Client: The target is arsenate reductase: MGRFFCQHAGMTGPQIQIFGTKKSTATRAAERFFKERGVKVHFVDVSAKPMSKGELTRFVQKFGVNALLDTEGKAYERANLAYLRTTEDSVVAKMLDDPALLRLPLVRGGKVLSVGEDQEAWGKMLE

The starting nanobody is: QVQLVESGGGMVQPGGSLRLSCAASGFTFSYYEMSWVRRAPGKGPEWVSTINTKGRTTSYADSVKGRFTISRDNAKNTLYLQMNSLKPEDTALYYCATGGPLFVGGFHHWGQGTQVTVSS

Structure prediction before any mutation:
């Protein structure tokens, strides 16, 4: 009886949800981290299906929008956010429109959230 | 609660060196770009340097370029500023802060600051 996926009749144990892309090295690291520990994940490919505003807002409320920006990414460079005066709401809207702006993966395990590659946080999700 | 505690300030002669530290707690330090900002007597805040989350990309105000080096140790939740070739005009209260001058909302959390005094 080793199940970690959401069951039909409800949840058994913490559900791990990974928002990322298949091209993201950090997303693959998260998937490998949980797989190596026998934990199944719900993977959401944000390039195929954008996050809902509610899903993204959970991370924004905990960490702030600046923690979620991939400032080394080409999408960030093209968006030119460093030279524009903008609001948090405007940046959130841009993130929903272009997930390449996000520091992927965004990972949720119960009440624990993490941004980018953070094996310590992923470990805490399993405690 | 979010805390940023600066240390390492003091009095030095022109040409001297100091190393500032900023201990961070109450938030996930490695998720945030960090900055040093200074406030000289009678002046407003002046951005000094910013370092990205991984510590690989740094930027500096023209007035300190080549003399100051920002670094971070994410395992110790600590931000550093190595200040060499100090000048009297570097005299200021130095703050570490989350964020940067070109980021959304600018600087967010600040420490209490550590005093650096450069005098002959």

Where do they meet?

Consultant: The structures and outcomes here are all computed, with no affinity measurements behind them. The target's site includes helical residues such as F63, N66, Y76 and L81, strand residues S114 and V115, and loop residues T71, E72, R103 and D118.

In the binder's CDR1, Y31 lies against target F63, S114, V115 and D118, and hydrogen bonds to R103, D118 and the V115 backbone. Binder Y32 bonds to the backbone of target F63, and binder E33 to target T71. From CDR2, N52 and K54 engage target E72. From CDR3, F103, V104 and H108 gather around target N66.

Client: With that as the template, what does Y31N/L102Y do?

Consultant: This mutant is a poorer predicted binder. It has no reliable pose, so its contacts are unknown. Binder L102 in CDR3 only grazes target A82, whereas Y31 is extensively engaged. Losing that ring is a plausible cause, but the two substitutions cannot be separated.

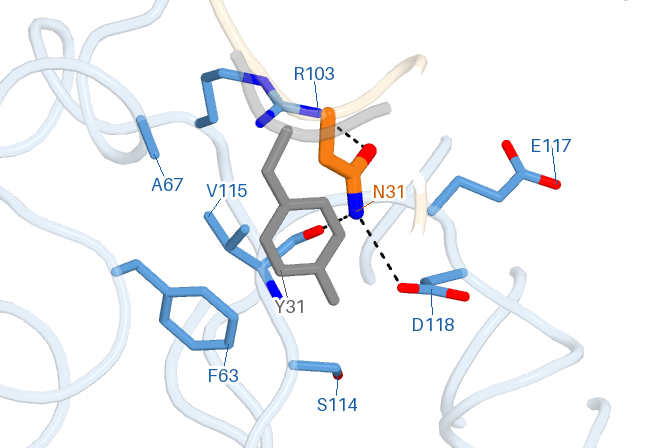
Y31N is shown near target F63, R103, V115 and D118, with the old side chain gray, the new one orange and target residues blue. Throughout, dashed lines are the polar contacts of just the one model drawn; a bond that most other predictions lack is treated as absent in the text.

Client: What about L102N alone?

Consultant: It is predicted to strengthen binding greatly, and it becomes the template. In place of leucine's faint contact with target A82, the backbone of N102 hydrogen bonds to target Y76, although binder V104 loses its packing against target V91. Since the new bond uses the main chain, a polar side chain may help indirectly, by letting the loop settle differently.

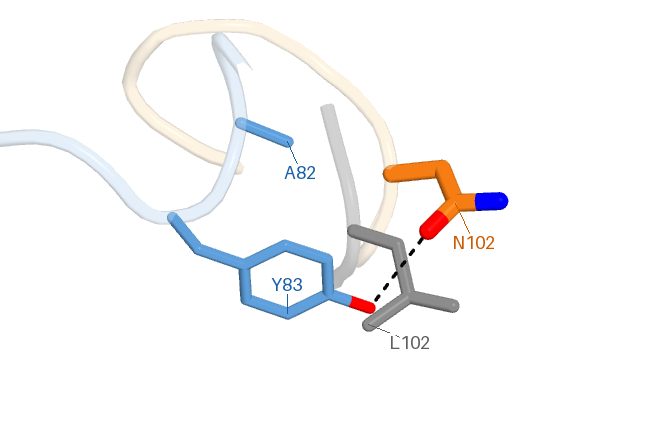
L102N is shown near target A82 and Y83, with the old binder laid onto the new pose.

Client: And N52T, in CDR2?

Consultant: The mutant is expected to be a stronger binder, so the template now carries N52T/L102N. Asparagine both hydrogen bonds to and rests against target E72, while threonine keeps only the packing. The contacts don't explain the gain, though a compact, branched side chain may suit this loop.

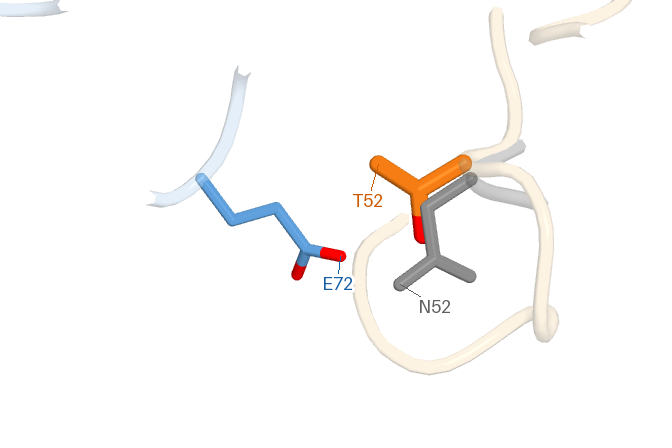
N52T is shown beside target E72.

Client: How does V104P fare in CDR3?

Consultant: It is predicted to weaken binding. Valine touches target L81 and bonds through its backbone to target N66. Proline reaches target L69, L81 and V91 but loses that bond. It has no backbone NH to donate, and the wider hydrophobic contact apparently does not compensate.

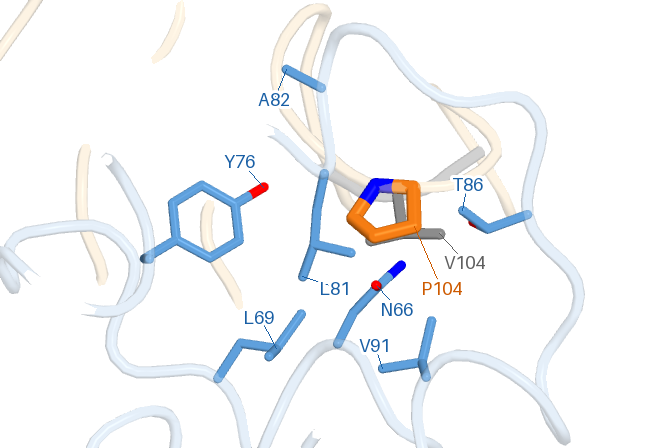
V104P is shown among target N66, L69, L81 and V91.

Client: What happens with N102V?

Consultant: That gives a far poorer predicted binder. The template's backbone bond to target Y76 cannot be assessed, because the mutant's placement is uncertain. With leucine and valine both behind asparagine, I infer that aliphatic side chains suit this position badly.

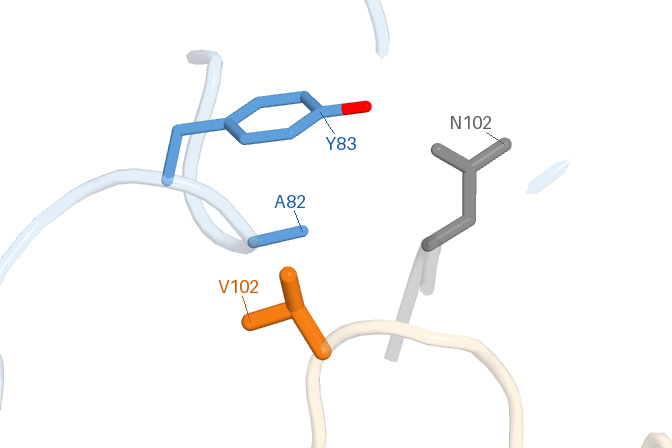
N102V is shown near target A82 and Y83, with the mutant laid onto the earlier design's pose.

Client: Suppose T28P/R56S changes CDR1 and CDR2 together?

Consultant: Expect a weaker binder. In the template, T28 scarcely reaches target F63, and R56 scarcely reaches target E72. Proline now packs against F63 and serine hydrogen bonds to E72, so the contacts do not account for the decline, and neither substitution can be singled out.

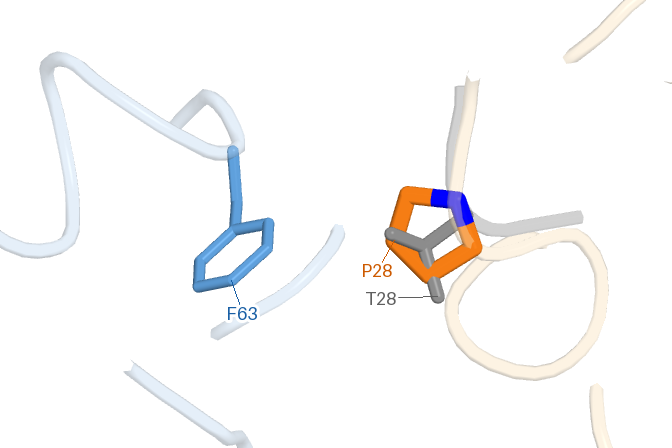
T28P is shown beside target F63.

Client: What does V104E do?

Consultant: It is predicted to weaken binding sharply. Valine's backbone bond to target N66 and contact with target L81 give way to a pose too uncertain to read. A carboxylate is probably costly to bury beside this largely hydrophobic patch.

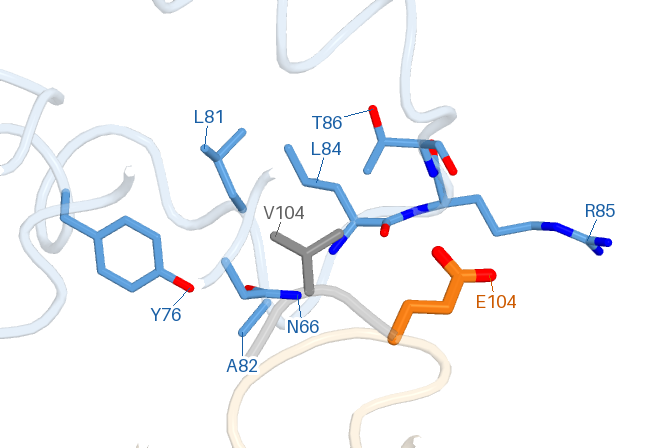
V104E is shown near target N66, L81 and L84, with the mutant laid onto the earlier design's pose.

Client: And T52K?

Consultant: Lysine makes a poorer predicted binder. It keeps threonine's packing against target E72 and adds a hydrogen bond to the backbone of target T71, while binder V104 regains target V91. Those gains leave the result unexplained, though ordering a long, flexible side chain may carry a cost.

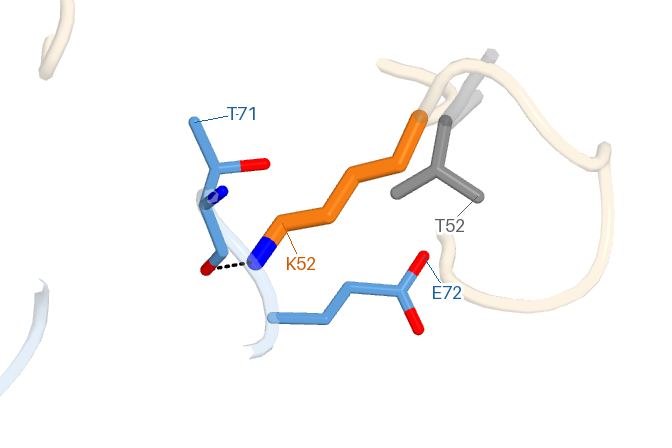
T52K is shown beside target T71 and E72.

Client: How about Y31L/F103Y?

Consultant: The pair is expected to be a much weaker binder, and it has no dependable pose. Leucine cannot reproduce the side-chain bonds from Y31 to target D118 and the V115 backbone. Tyrosine at binder position 103 adds a hydroxyl to a ring that lies against target N66 and T71. Either could matter, although both mutants lacking Y31 fall behind.

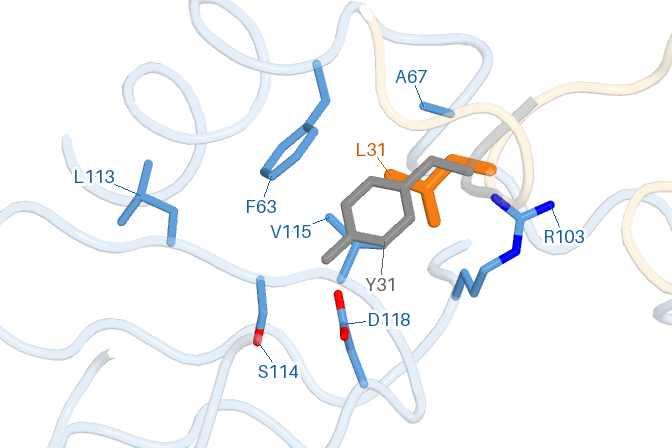
Y31L is shown among target F63, S114, V115 and D118.

Client: What about F103K by itself?

Consultant: It is a far poorer predicted binder. Phenylalanine covers target N66 and T71, while lysine retains only T71. Although both target residues are polar, this spot seems to prefer a nonpolar surface to a flexible, charged chain.

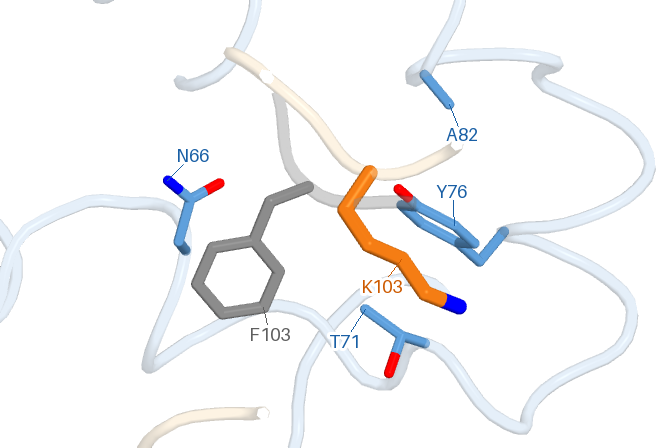
F103K is shown near target N66 and T71.

Client: What comes of T53Y/V104Y?

Consultant: Together they are predicted to weaken binding greatly. In CDR2, T53 only brushes target R103, whereas Y53 packs against target R103 and D70 and bonds to D70. Binder Y104 meets target L69, T86 and V91 and bonds to the L81 backbone, but loses valine's bond to N66.

The pose also shifts. Contacts appear elsewhere, including a bond from binder T52 to target E72, but binder T57, N102 and F103 lose their links to target E72, Y76 and T71, respectively. The added bulk may push the binder out of its favored seat.

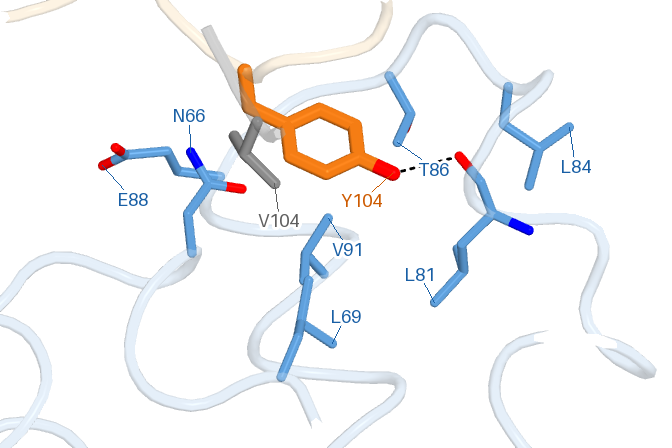
V104Y is shown near target N66, L69, L81, T86 and V91, with the old binder laid onto the new pose.

Client: And V104I/H108N, both in CDR3?

Consultant: That mutant is expected to be a weaker binder. Isoleucine keeps valine's contacts with target N66 and L81 and adds target L69 and T86. Meanwhile, histidine's hydrogen bond to N66 dwindles to a marginal touch from asparagine. The lost bond could be responsible, but so could the larger isoleucine.

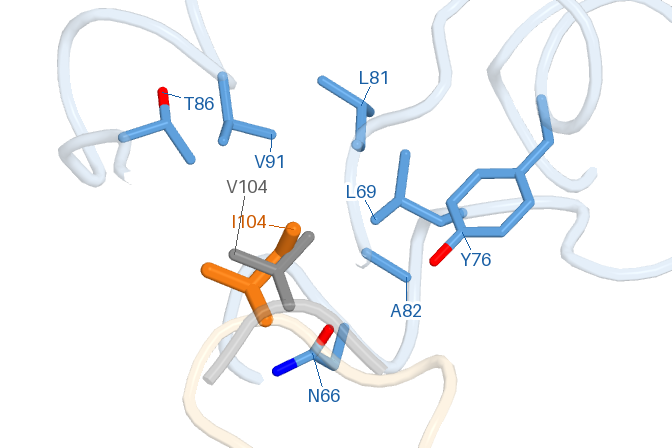
V104I is shown among target N66, L69, L81 and T86.

Client: What does R56Y do in CDR2?

Consultant: It yields a much poorer predicted binder. Arginine has little direct contact with target E72, and the tyrosine mutant cannot be placed reliably. Both replacements of R56 remove a positive charge near that glutamate, so longer-range attraction may matter, but this is only an inference.

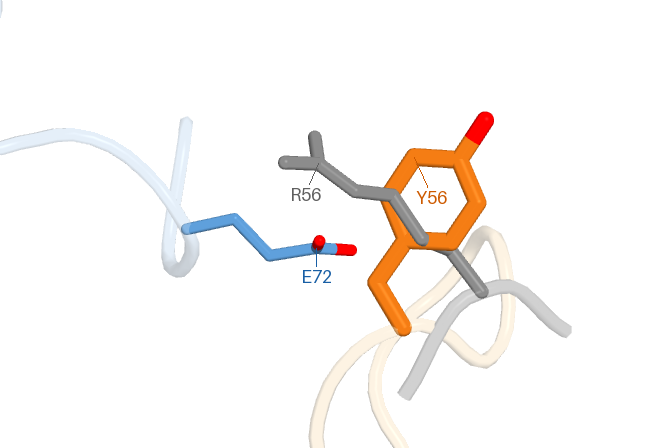
R56Y is shown beside target E72.

Client: And T28M in CDR1?

Consultant: Methionine is predicted to weaken binding severely. Threonine only skims target F63, and the mutant offers no trustworthy pose, so the contacts give no explanation. A residue with little contact is not necessarily free to change.

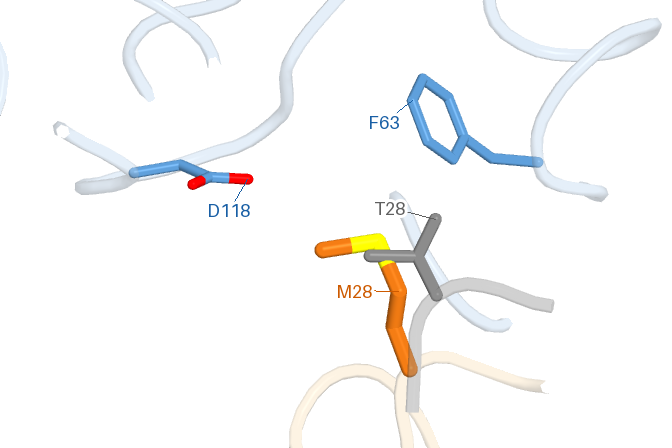
T28M is shown near target F63 and D118.

Client: How does N102R/F103L compare?

Consultant: It is a better predicted binder and becomes the template, with T52 retained. Arginine preserves asparagine's backbone bond to target Y76, and leucine lies against target N66 and T71 as phenylalanine does. The unchanged contacts don't reveal which substitution helps, but the pair fits a preference for a polar residue followed by a hydrophobic one.

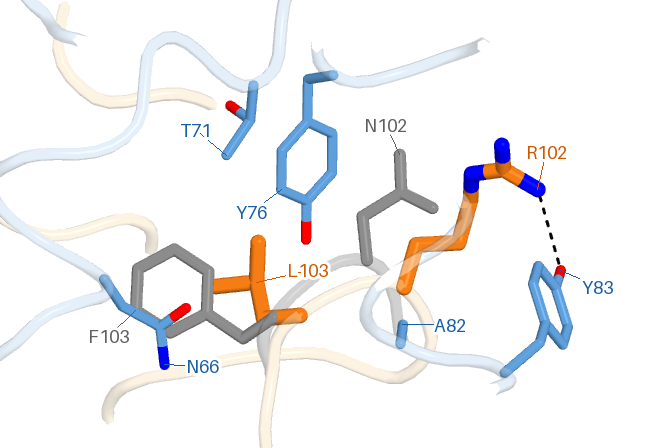
N102R/F103L is shown near target N66, T71, Y76, A82 and Y83.

Client: On that template, what does V104G do?

Consultant: Expect a far weaker binder. Valine here nestles against target V65, L81 and V91 and bonds to target N66. Glycine loses that bond and makes only glancing contact with target L81, A82 and L84. A new salt bridge from binder R102 to target E77 does not make up the difference. Removing the side chain probably uncovers the hydrophobic patch and loosens the loop.

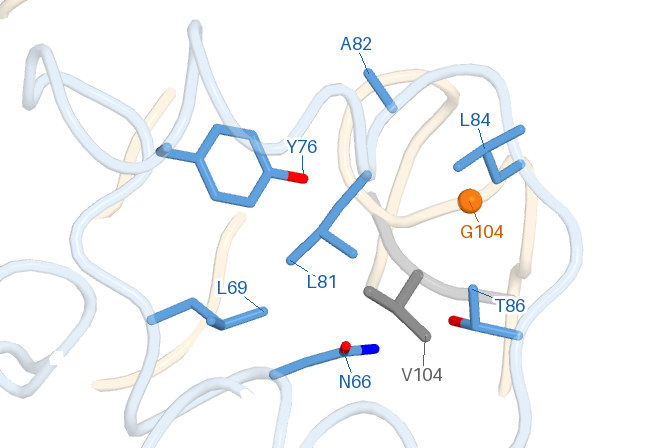
V104G is shown near target N66, L81, A82 and L84.

Client: What about S30R in CDR1?

Consultant: Predicted binding is about the same, so the template keeps serine. S30 hardly meets target R103, while arginine packs against target D118 and forms salt bridges with it and target E120. The cost of shedding water and restraining arginine may cancel that attraction.

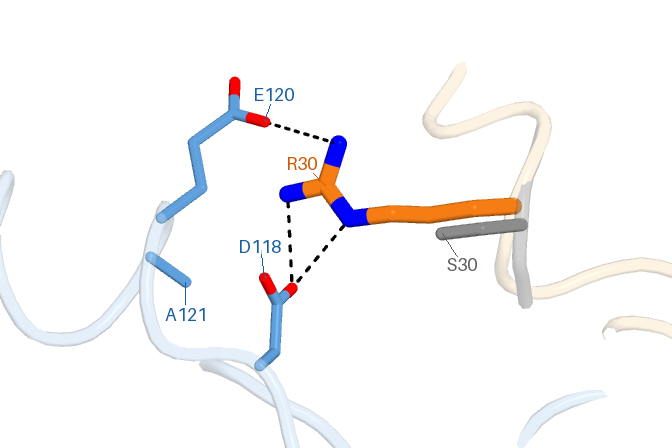
S30R is shown near target D118, E120 and A121.

Client: And L103V?

Consultant: It is a comparable predicted binder, and the template stays as it is. Valine keeps leucine's packing against target N66 but loses target T71. Elsewhere, binder R102 gains a bond to the T71 backbone and binder Y31 gains contact with target A67, which may offset the loss.

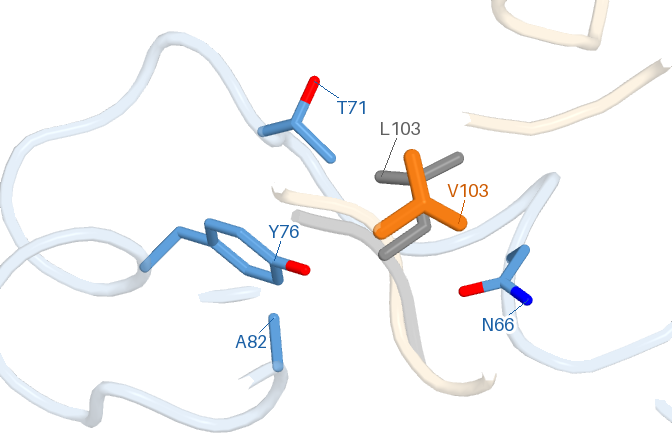
L103V is shown near target N66 and T71.

Client: Which design comes out best overall?

Consultant: The one carrying N52T/L102R/F103L, a far better predicted binder than the start, with a confidently modelled interface. Its sequence is: QVQLVESGGGMVQPGGSLRLSCAASGFTFSYYEMSWVRRAPGKGPEWVSTITTKGRTTSYADSVKGRFTISRDNAKNTLYLQMNSLKPEDTALYYCATGGPRLVGGFHHWGQGTQVTVSS

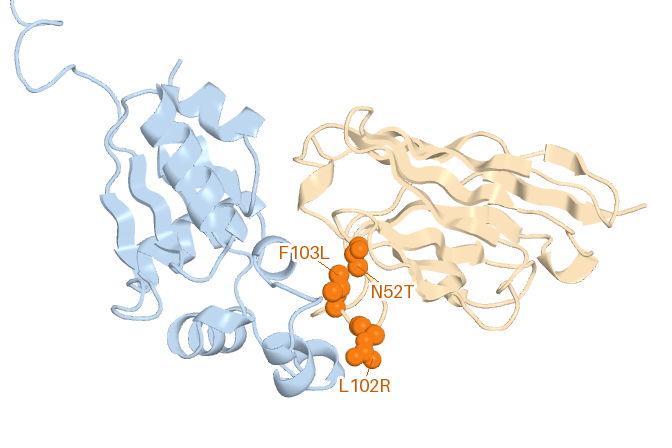
The whole final complex is shown with the target pale blue, the binder pale orange and the side chains that differ from the start as orange spheres.

Client: So what does this target want from a binder?

Consultant: In CDR1, the predictions favor keeping Y31, whose ring and hydroxyl engage the target surface around F63, V115 and D118. Binder Y32 and E33 add hydrogen bonds, though no mutant tests them. In CDR2, compact T52 is preferred against target E72, which also bonds to binder T57.

In CDR3, they favor a polar residue at 102, asparagine or arginine, with its backbone bonded to target Y76. Position 103 suits a hydrophobic side chain, such as leucine or valine, against target N66. Valine at 104 covers target V65, L81 and V91 while its backbone bonds to N66, as does the side chain of binder H108.

The predictions argue against leucine or valine at binder position 102, lysine at 52 or 103, and proline, glycine or glutamate at 104. Larger hydrophobic residues at 104 and replacements of Y31 also fall behind, though only in paired substitutions. Binder T28 and R56 are best retained despite their slight contacts, and an extra hydrogen bond or salt bridge is not enough to expect stronger binding.